Reading a nanobody interface on a Bacteroidaceae lipocalin

The surface this binder covers is a stretch of strands and loops, rich in tyrosines and acidic side chains, on a lipocalin family protein from Bacteroidaceae. The binder is a nanobody of 113 residues. All structures and binding outcomes here come from computer prediction, not measurement.

Target sequence: MLVCLLALSAGFVSCSDDEEGFDTRLLIGRWELVSYEGYYYTPDGERIPYEEPVYGEYAEFFEDGTVYFDGDNGTWNASGNRLIVNGTEASGAFTVASLTSTELILEVSGRDEYGEYFDRTIFHRVE

Starting nanobody: DVQLQASGGGSVQAGGSLRLSCVASQNIFDFGLVGWYRQVPGSQRERVALIIGSRIRYAGSVEGRFTISRDNAKNSIYLQMNNLKPEDSAVYYCRAGGSDDYWGQGTQVTVSS

In silico complex, binder last:
Amino acid sequence: MLVCLLALSAGFVSCSDDEEGFDTRLLIGRWELVSYEGYYYTPDGERIPYEEPVYGEYAEFFEDGTVYFDGDNGTWNASGNRLIVNGTEASGAFTVASLTSTELILEVSGRDEYGEYFDRTIFHRVE
Amino acid sequence: DVQLQASGGGSVQAGGSLRLSCVASQNIFDFGLVGWYRQVPGSQRERVALIIGSRIRYAGSVEGRFTISRDNAKNSIYLQMNNLKPEDSAVYYCRAGGSDDYWGQGTQVTVSS
């Protein structure tokens, strides 16, 4: 059966057979935030991509469902391919677009006064 | 061209407050990305706070102490910095994004014990 995933806040449509979750064991550990990227719309409707390198920020995920983000403690849990974070400035429900032994990519979309937006947060595992 | 002028830096004791201002030569709300960065000599310029559209993101080290805002009527963005610590000492730069990136020339913040 083809299962279409609708991004609730952005109107994206993604169709796949059953979305598998990610391996939460791979999430555990310390990650360096290396960039934000994505796009937003101008008032005139132009789509503007952005890429913002980041330095000196870290996240650490623990098996007990806590997350430490550079001075804040919060909680996380997983549902399917979604990572849900509460209690920090990075709180939200994110799509886990990539999770390997070295890379974590979280995505979110939504709508603001200028239109739709899409944000990608890229982390590298700390060695 | 868009010109950004940052001001409001200075010297304060730890625990003090400062408010940085950045005035743009054009309507800053035509940019969907505005922010404040800081740099200590010999290091990379690091993000302090960003507004991307309507979303605001802070560096974890300043969360809860700093507040970014914008005022379209004054073509300005601001950084309210409370409970300042010596590690907040840096040159602070404002940025406005668009088809090109624009940066202010910076304003020095020095926090002493």
């Amino acid at each position: 059966m083809l299962v279409c995933l609708l991004a609730l806040s952005a109107g994206f449509v993604s169709c796949s057979d059953d979305e598998e979750g990610f391996d939460t064991r791979l999430l555990i550990g310390r990650w360096e935030l290396v960039s934000y990227e994505g796009y937003y719309y101008t008032p005139d409707g132009e789509r503007i991509p952005y890429e913002e390198p980041v330095y000196g920020e870290y996240a650490e995920f623990f098996e007990d469902g806590t997350v430490y983000f550079d001075g804040d403690n919060g909680t996380w849990n997983a549902s399917g391919n979604r990572l849900i974070v509460n209690g920090t400035e990075a709180s939200g429900a994110f799509t886990v677009a990539s999770l390997t032994s070295t890379e974590l990519i979280l995505e979110v979309s939504g709508r603001d006064e200028y239109g739709e937006y899409f944000d990608r947060t890229i982390f590298h595992r700390v060695e | 061209d868009v010109q950004l002028q940052a001001s409001g830096g200075g010297s304060v004791q730890a625990g003090g407050s400062l408010r940085l201002s950045c005035v743009a030569s054009q309507n800053i709300f035509d940019f969907g990305l505005v922010g404040w960065y800081r740099q200590v000599p010999g290091s990379q310029r690091e993000r302090v706070a960003l507004i991307i559209g309507s979303r605001i993101r802070y560096a974890g080290s300043v969360e809860g102490r700093f507040t970014i805002s914008r005022d379209n009527a004054k073509n300005s963005i601001y950084l309210q910095m409370n409970n300042l610590k010596p590690e907040d000492s840096a040159v602070y730069y404002c940025r406005a994004g668009g088809s090109d990136d624009y940066w202010g020339q910076g304003t020095q913040v020095t926090v002493s014990s």

Numbering runs sequentially along each chain, without an antibody scheme. Every change is in the nanobody, and each step is built on and compared with the best design so far.

Step 1. In CDR1, Phe29 grazes target Pro43 and Gly32 grazes target Tyr40; in CDR2, Ile52 rests on target Tyr50. Is the F29L, G32P, I52T variant better, worse or the same for binding?

Prediction: Worse, so it is dropped. Pro32 meets target Tyr40 and Ile48, Thr52 meets Tyr40 and Tyr50, and Leu29 skims Tyr114. However, the nanobody's framework Arg47 loses its hydrogen bond and packing with target Tyr36, which may outweigh these gains.

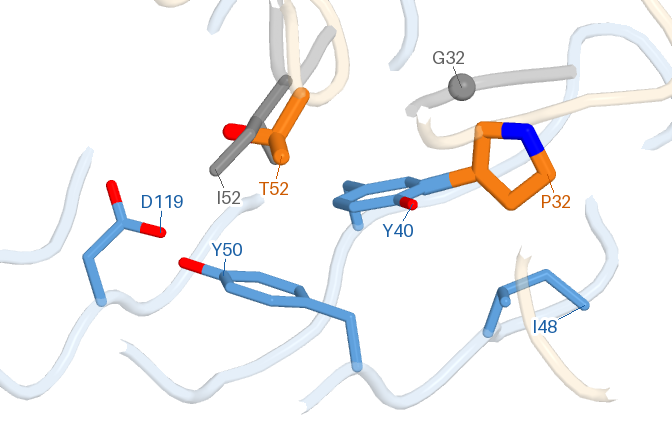
I52T and G32P near target Tyr40, Ile48 and Tyr50, with old side chains gray, new ones orange and target residues blue. Dashes in these pictures mark polar contacts in a single prediction; only those that persist from model to model count as bonds in the text.

Step 2. Gly53 in CDR2 brushes target Tyr114, while Asp100 in CDR3 has no steady partner. G53F with D100P: keep or toss?

Prediction: Toss; binding worsens greatly. The variant cannot be placed confidently on the target. A bulky ring may crowd position 53, or proline may distort CDR3.

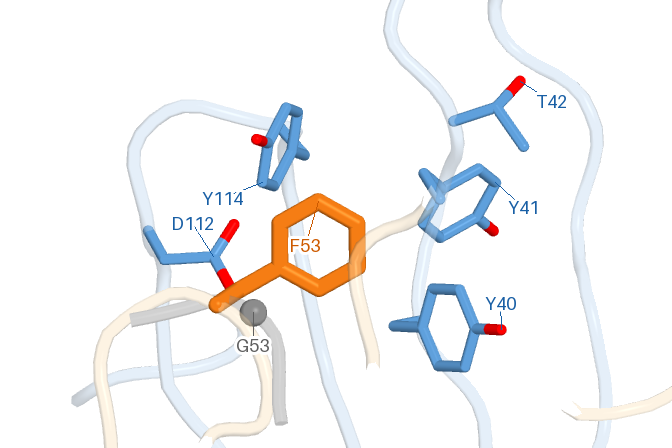
G53F laid onto the earlier design's pose, near target Tyr40, Tyr41 and Tyr114.

Step 3. In CDR2, Ser54 grazes target Asp112. Arg55 lies against target Tyr117, hydrogen-bonds to it and forms a salt bridge with Asp119. Will S54G and R55F let the binder engage more strongly?

Prediction: No, much less strongly, and the pair is discarded. No reliable pose emerges. Phenylalanine supplies neither charge nor a side-chain hydrogen bond, a plausible cost, though glycine may also loosen the loop.

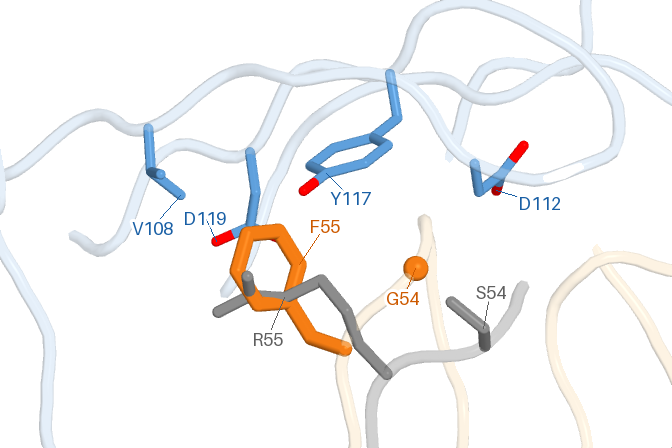
R55F and S54G near target Asp112, Tyr117 and Asp119.

Step 4. Further along CDR2, Arg57 leans on target Tyr36 and Ala59 skims target Glu57. Are R57Y and A59Y harmful or helpful?

Prediction: Harmful, apparently, so neither stays. The pose is uncertain, leaving no contacts to interpret. Added bulk and the loss of positive charge over an acidic surface are both possible causes.

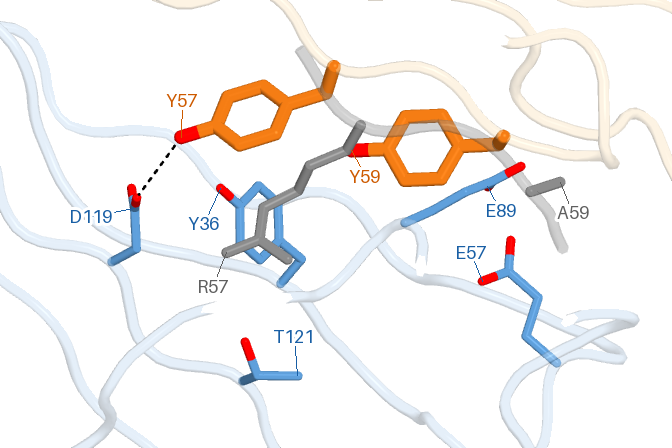
R57Y and A59Y near target Tyr36, Glu57 and Glu89.

Step 5. Arg55 engages target Tyr117 and Asp119, and Arg57 lies against target Tyr36. Do R55W and R57L improve complementarity?

Prediction: No, binding worsens greatly, and the arginines remain. The variant has no trustworthy placement. Hydrophobic side chains could suit the tyrosines, but probably cannot make up for two lost charges among so many carboxylates.

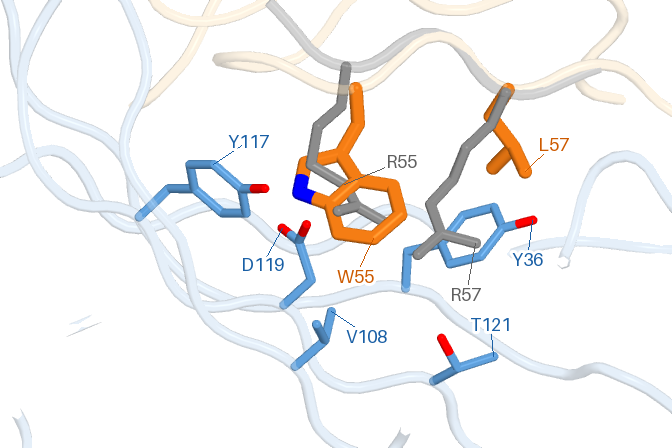
R55W and R57L laid onto the earlier design's pose, near target Tyr36, Tyr117 and Asp119.

Step 6. Gly32 lightly touches target Tyr40, and Arg55 pairs with target Tyr117 and Asp119. Is the G32P, R55S variant better, worse or the same?

Prediction: Worse, and it is set aside. Its position on the target is unresolved. Serine is short and uncharged, so it cannot replace the salt bridge, while proline may constrain CDR1.

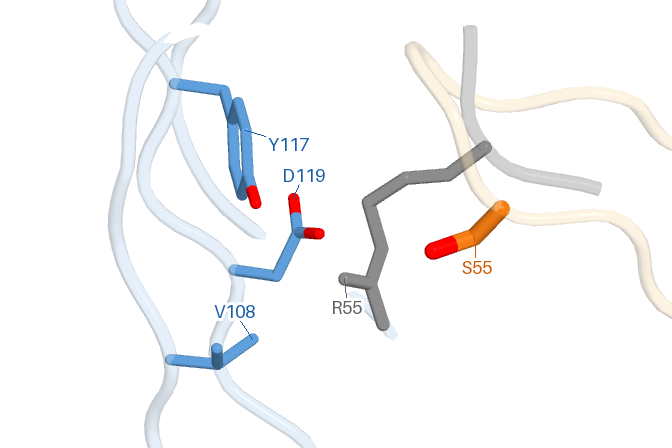
R55S near target Val108, Tyr117 and Asp119.

Step 7. Ile52 sits against target Tyr50, and Gly53 just reaches target Tyr114. I52L with G53N: keep or toss?

Prediction: Keep; binding improves, making this the best design so far. Leu52 contacts target Tyr36, Tyr40 and Tyr50. Asn53 nestles against Tyr40, Tyr41 and Tyr114 and hydrogen-bonds to the Tyr41 backbone. Wider aromatic packing and a new polar anchor probably outweigh the hydrogen bond that nanobody Arg47 loses to target Tyr36, though neither change can be credited alone.

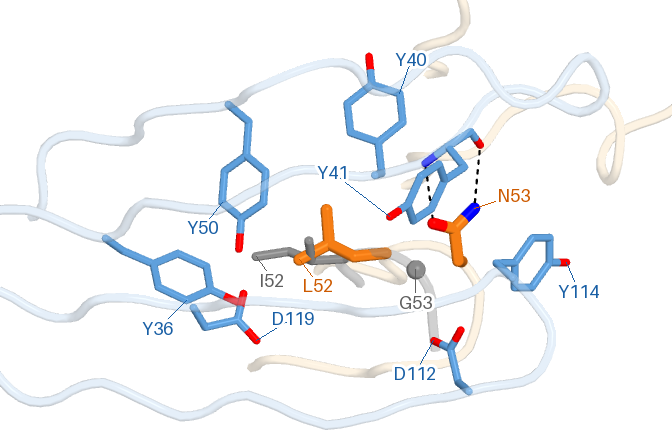
I52L and G53N among target Tyr36, Tyr40, Tyr41, Tyr50 and Tyr114.

Step 8. Gly32 brushes target Tyr40 and Tyr41, Leu52 contacts target Tyr36, Tyr40 and Tyr50, and Ser99 in CDR3 hydrogen-bonds to target Glu46. Will G32A, L52E and S99G strengthen the engagement?

Prediction: No, it is much weaker, and all three are dropped. No dependable pose is found. Glutamate likely fits poorly among aromatic rings on an acidic target, and glycine removes the hydroxyl at position 99.

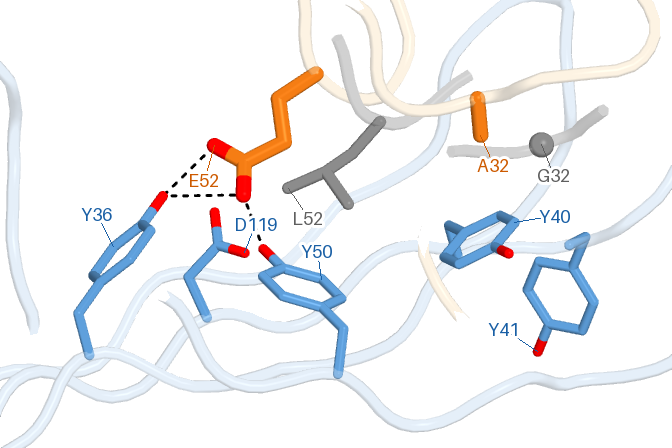
L52E and G32A near target Tyr36, Tyr40, Tyr41 and Tyr50.

Step 9. Gly32 skims target Tyr40 and Tyr41, and Ala59 skims target Glu57. Are G32R and A59S harmful or helpful?

Prediction: Very harmful, apparently, so both are discarded. Arg32 spreads across target Tyr41, Thr42, Pro43 and Tyr114, nanobody Asp30 settles against Pro43, and Ser59 still only grazes Glu57. These contacts do not explain the decline. Proline, alanine and arginine at 32 all appear in losing variants, hinting that the loop needs glycine's flexibility.

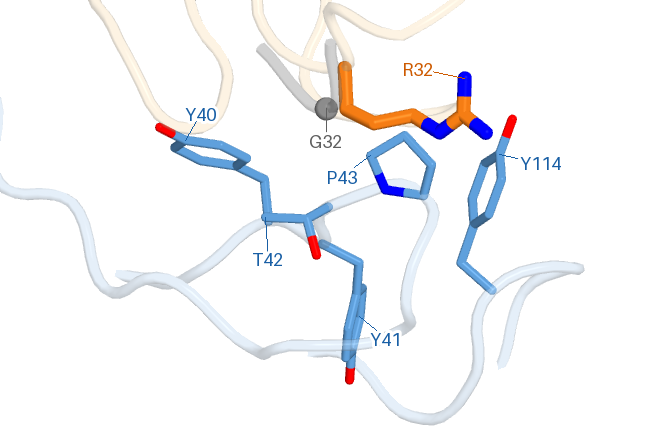
G32R near target Tyr41, Thr42, Pro43 and Tyr114.

Step 10. In CDR1, Phe29 grazes target Pro43 and Leu33 rests on target Tyr40. Do F29W and L33I improve complementarity?

Prediction: No, binding worsens greatly, and neither is retained. The pose becomes uncertain. A larger ring or a side chain branched close to the backbone might reshape CDR1.

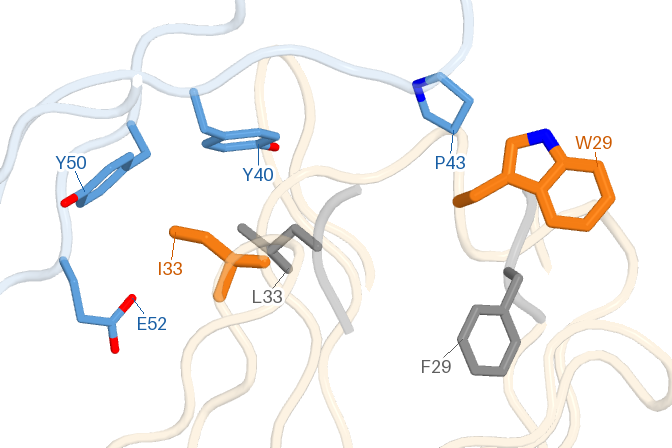
L33I and F29W near target Tyr40, Pro43, Tyr50 and Glu52.

Step 11. Leu52 contacts target Tyr36, Tyr40 and Tyr50, while Asn53 contacts Tyr40, Tyr41 and Tyr114 and bonds to the Tyr41 backbone. Is the L52G, N53F variant better, worse or the same?

Prediction: Far worse, so it is rejected. It cannot be positioned reliably. Glycine gives up the hydrophobic side chain and phenylalanine the hydrogen-bonding amide, probably undoing what step 7 gained.

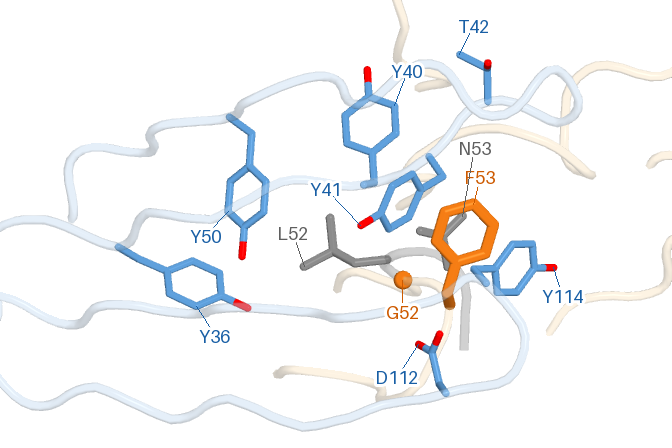
N53F and L52G laid onto the earlier design's pose, near target Tyr40, Tyr41, Tyr50 and Tyr114.

Step 12. In CDR1, Asp30 brushes target Pro43, and Phe31 has no consistent contact. D30E with F31Y: keep or toss?

Prediction: Keep; binding improves, and this becomes the best design so far. Tyr31 lies against target Thr42, Pro43 and Tyr114, whereas Glu30 only skims the last two. Nanobody Leu33 shifts from target Tyr40 to Glu52. Asn53 stops packing against target Tyr41 but gains Asp112, hydrogen-bonding to it as Ser54 ceases to. The newly seated ring is a plausible contributor, though the changes are not tested separately.

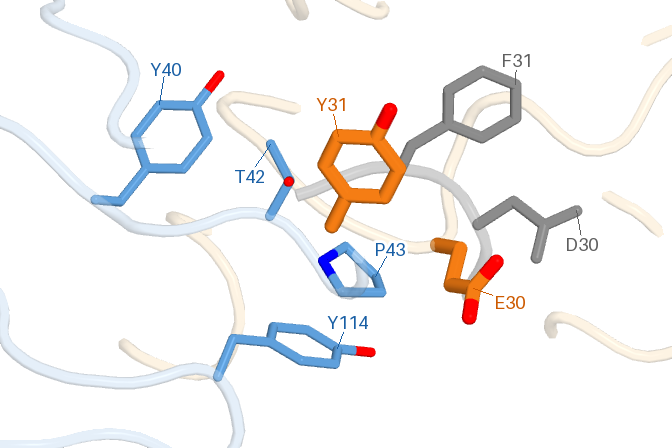
F31Y and D30E near target Thr42, Pro43 and Tyr114.

Step 13. Ser54 now hydrogen-bonds to target Glu113. In CDR3, Arg95 forms a salt bridge with target Glu52 and Gly97 grazes target Tyr40. Will S54D, R95F and G97Q let the binder engage more strongly?

Prediction: Yes, more strongly, so all three join the best design so far. Phe95 rests on target Pro53, and Gln97 hydrogen-bonds to the Glu51 backbone. Asp54 presses against target Asp112 and Glu113 despite their like charges, bonding to the Glu113 backbone.

The nanobody's framework adjusts too: Arg47 takes up a salt bridge with target Glu52, and Tyr37 leaves Glu52's hydrogen bond for packing and a backbone bond with Pro53. Arg55 loses a salt bridge to target Asp112, and Glu63 its packing with target Glu89. The ring packing and backbone bonds may together outweigh the repulsion.

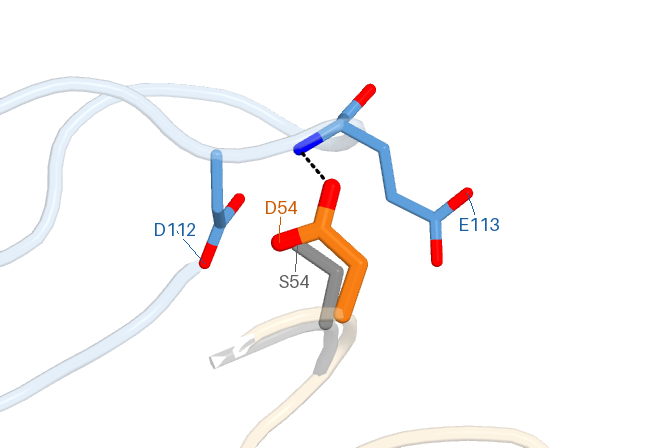
S54D beside target Asp112 and Glu113.

Step 14. Leu33 rests on target Glu52, and Asp54 lies against target Asp112 and Glu113, bonded to the latter's backbone. Are L33I and D54K harmful or helpful?

Prediction: Very harmful, apparently, and both are dropped. Lys54 does form a salt bridge with target Glu113, and Ile33 touches Tyr50 as well as Glu52. But nanobody Tyr31 loses target Tyr114, and Asn53 loses its Tyr41 backbone bond and Asp112 packing. An attractive charge pair seems not to repay these disturbances, and L33I may share the blame.

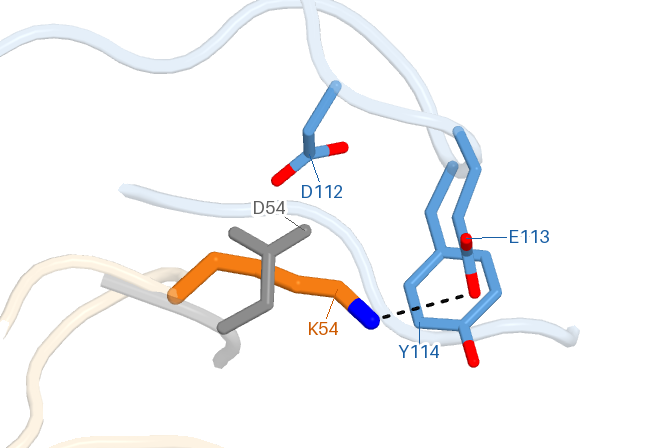
D54K near target Asp112, Glu113 and Tyr114.

Step 15. Arg55 lies on target Tyr117 and pairs with Asp119, while Phe95 rests on target Pro53. Do R55G and F95Y improve complementarity?

Prediction: No, binding worsens greatly, so neither stays. No credible pose results. Losing arginine's packing and charge is the likelier cause, although the added hydroxyl at 95 cannot be cleared.

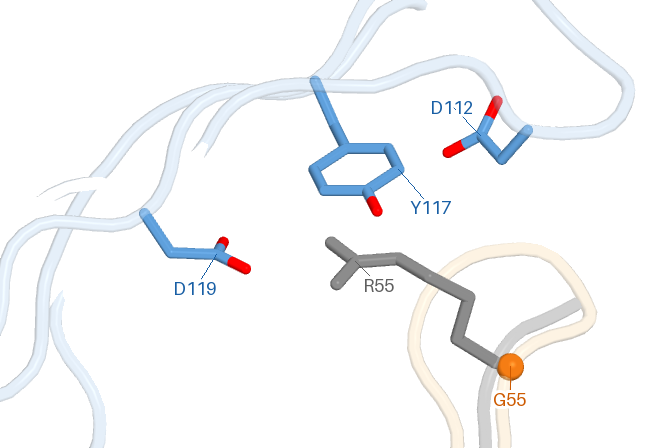
R55G laid onto the earlier design's pose, near target Asp112, Tyr117 and Asp119.

Step 16. Arg55 holds target Tyr117 and Asp119, and Ala59 now brushes target Asp70 and Glu89. Is the R55Q, A59Y variant better, worse or the same?

Prediction: Far worse, and it is discarded. Tyr59 hydrogen-bonds to target Glu52 and nanobody Arg47 gains target Val54, but Gln55 merely grazes Asp112. Nanobody Asn53 also loses its hold on target Asp112. A neutral amide seems unable to anchor CDR2 as arginine does.

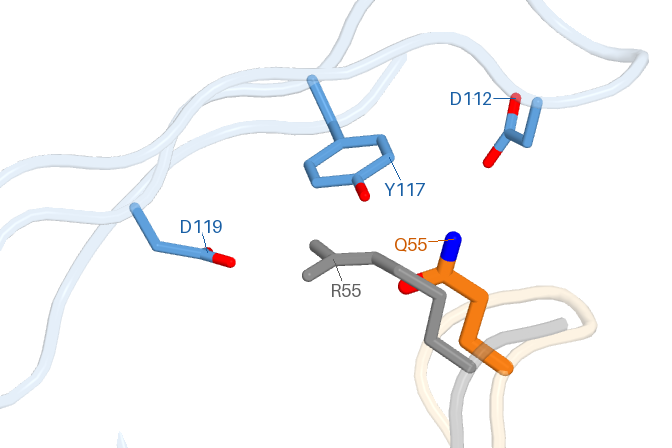
R55Q near target Asp112, Tyr117 and Asp119.

Step 17. Arg55 contacts target Tyr117 and Asp119, and Tyr58 in CDR2 skims target Glu89. R55Y with Y58K: keep or toss?

Prediction: Toss; binding worsens greatly. Tyr55 only brushes target Tyr36 and Asp119, Lys58 stays at the fringe of Glu89, and nanobody Asn53 loses its bond to the target's Tyr41 backbone. A positive charge at 58 apparently cannot stand in for one at 55.

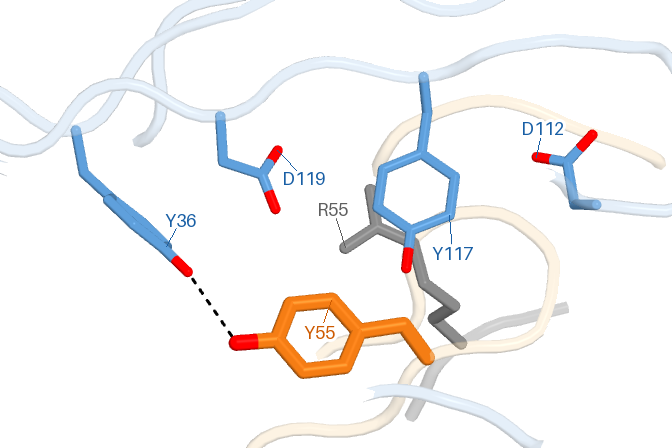
R55Y near target Tyr36, Tyr117 and Asp119.

The overall best is the design from step 13, carrying D30E, F31Y, I52L, G53N, S54D, R95F and G97Q. It is predicted to bind far better than the starting nanobody, with a confidently modelled interface.

Final nanobody: DVQLQASGGGSVQAGGSLRLSCVASQNIFEYGLVGWYRQVPGSQRERVALILNDRIRYAGSVEGRFTISRDNAKNSIYLQMNNLKPEDSAVYYCFAQGSDDYWGQGTQVTVSS

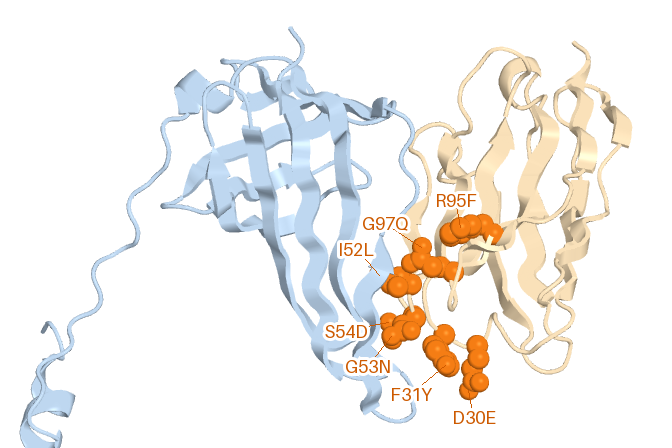
The final complex, with the target pale blue, the binder pale orange and side chains that differ from the start as orange spheres.

The predictions favor a CDR2 that fits the target's tyrosines and carboxylates together. That means hydrophobic Leu52 against target Tyr40 and Tyr50, a small amide at 53 bonding to target Asp112 and the Tyr41 backbone, and Arg55 lying on target Tyr117 while pairing with Asp119. Every variant replacing Arg55 fares worse, although each carries a second change. Asp54 is tolerated beside two target acids, perhaps thanks to its backbone hydrogen bond.

Around this core, the predictions favor aromatic rings against the target's prolines: Tyr31 at Pro43, and Phe95 with framework Tyr37 and Trp103 at Pro53. Nanobody Gln97 bonds to the target's Glu51 backbone, Arg47 pairs with target Glu52, Asp70 and Glu89, and Arg57 pairs with Glu52 while resting on Tyr36.

With the caution that changes always come in groups, the predictions argue against replacing nanobody Gly32, Leu33, Arg55 or Arg57, against glycine, threonine or glutamate at 52, and against phenylalanine at 53. They also discourage chasing extra contacts or a salt bridge at the expense of the packing and backbone bonds already in place.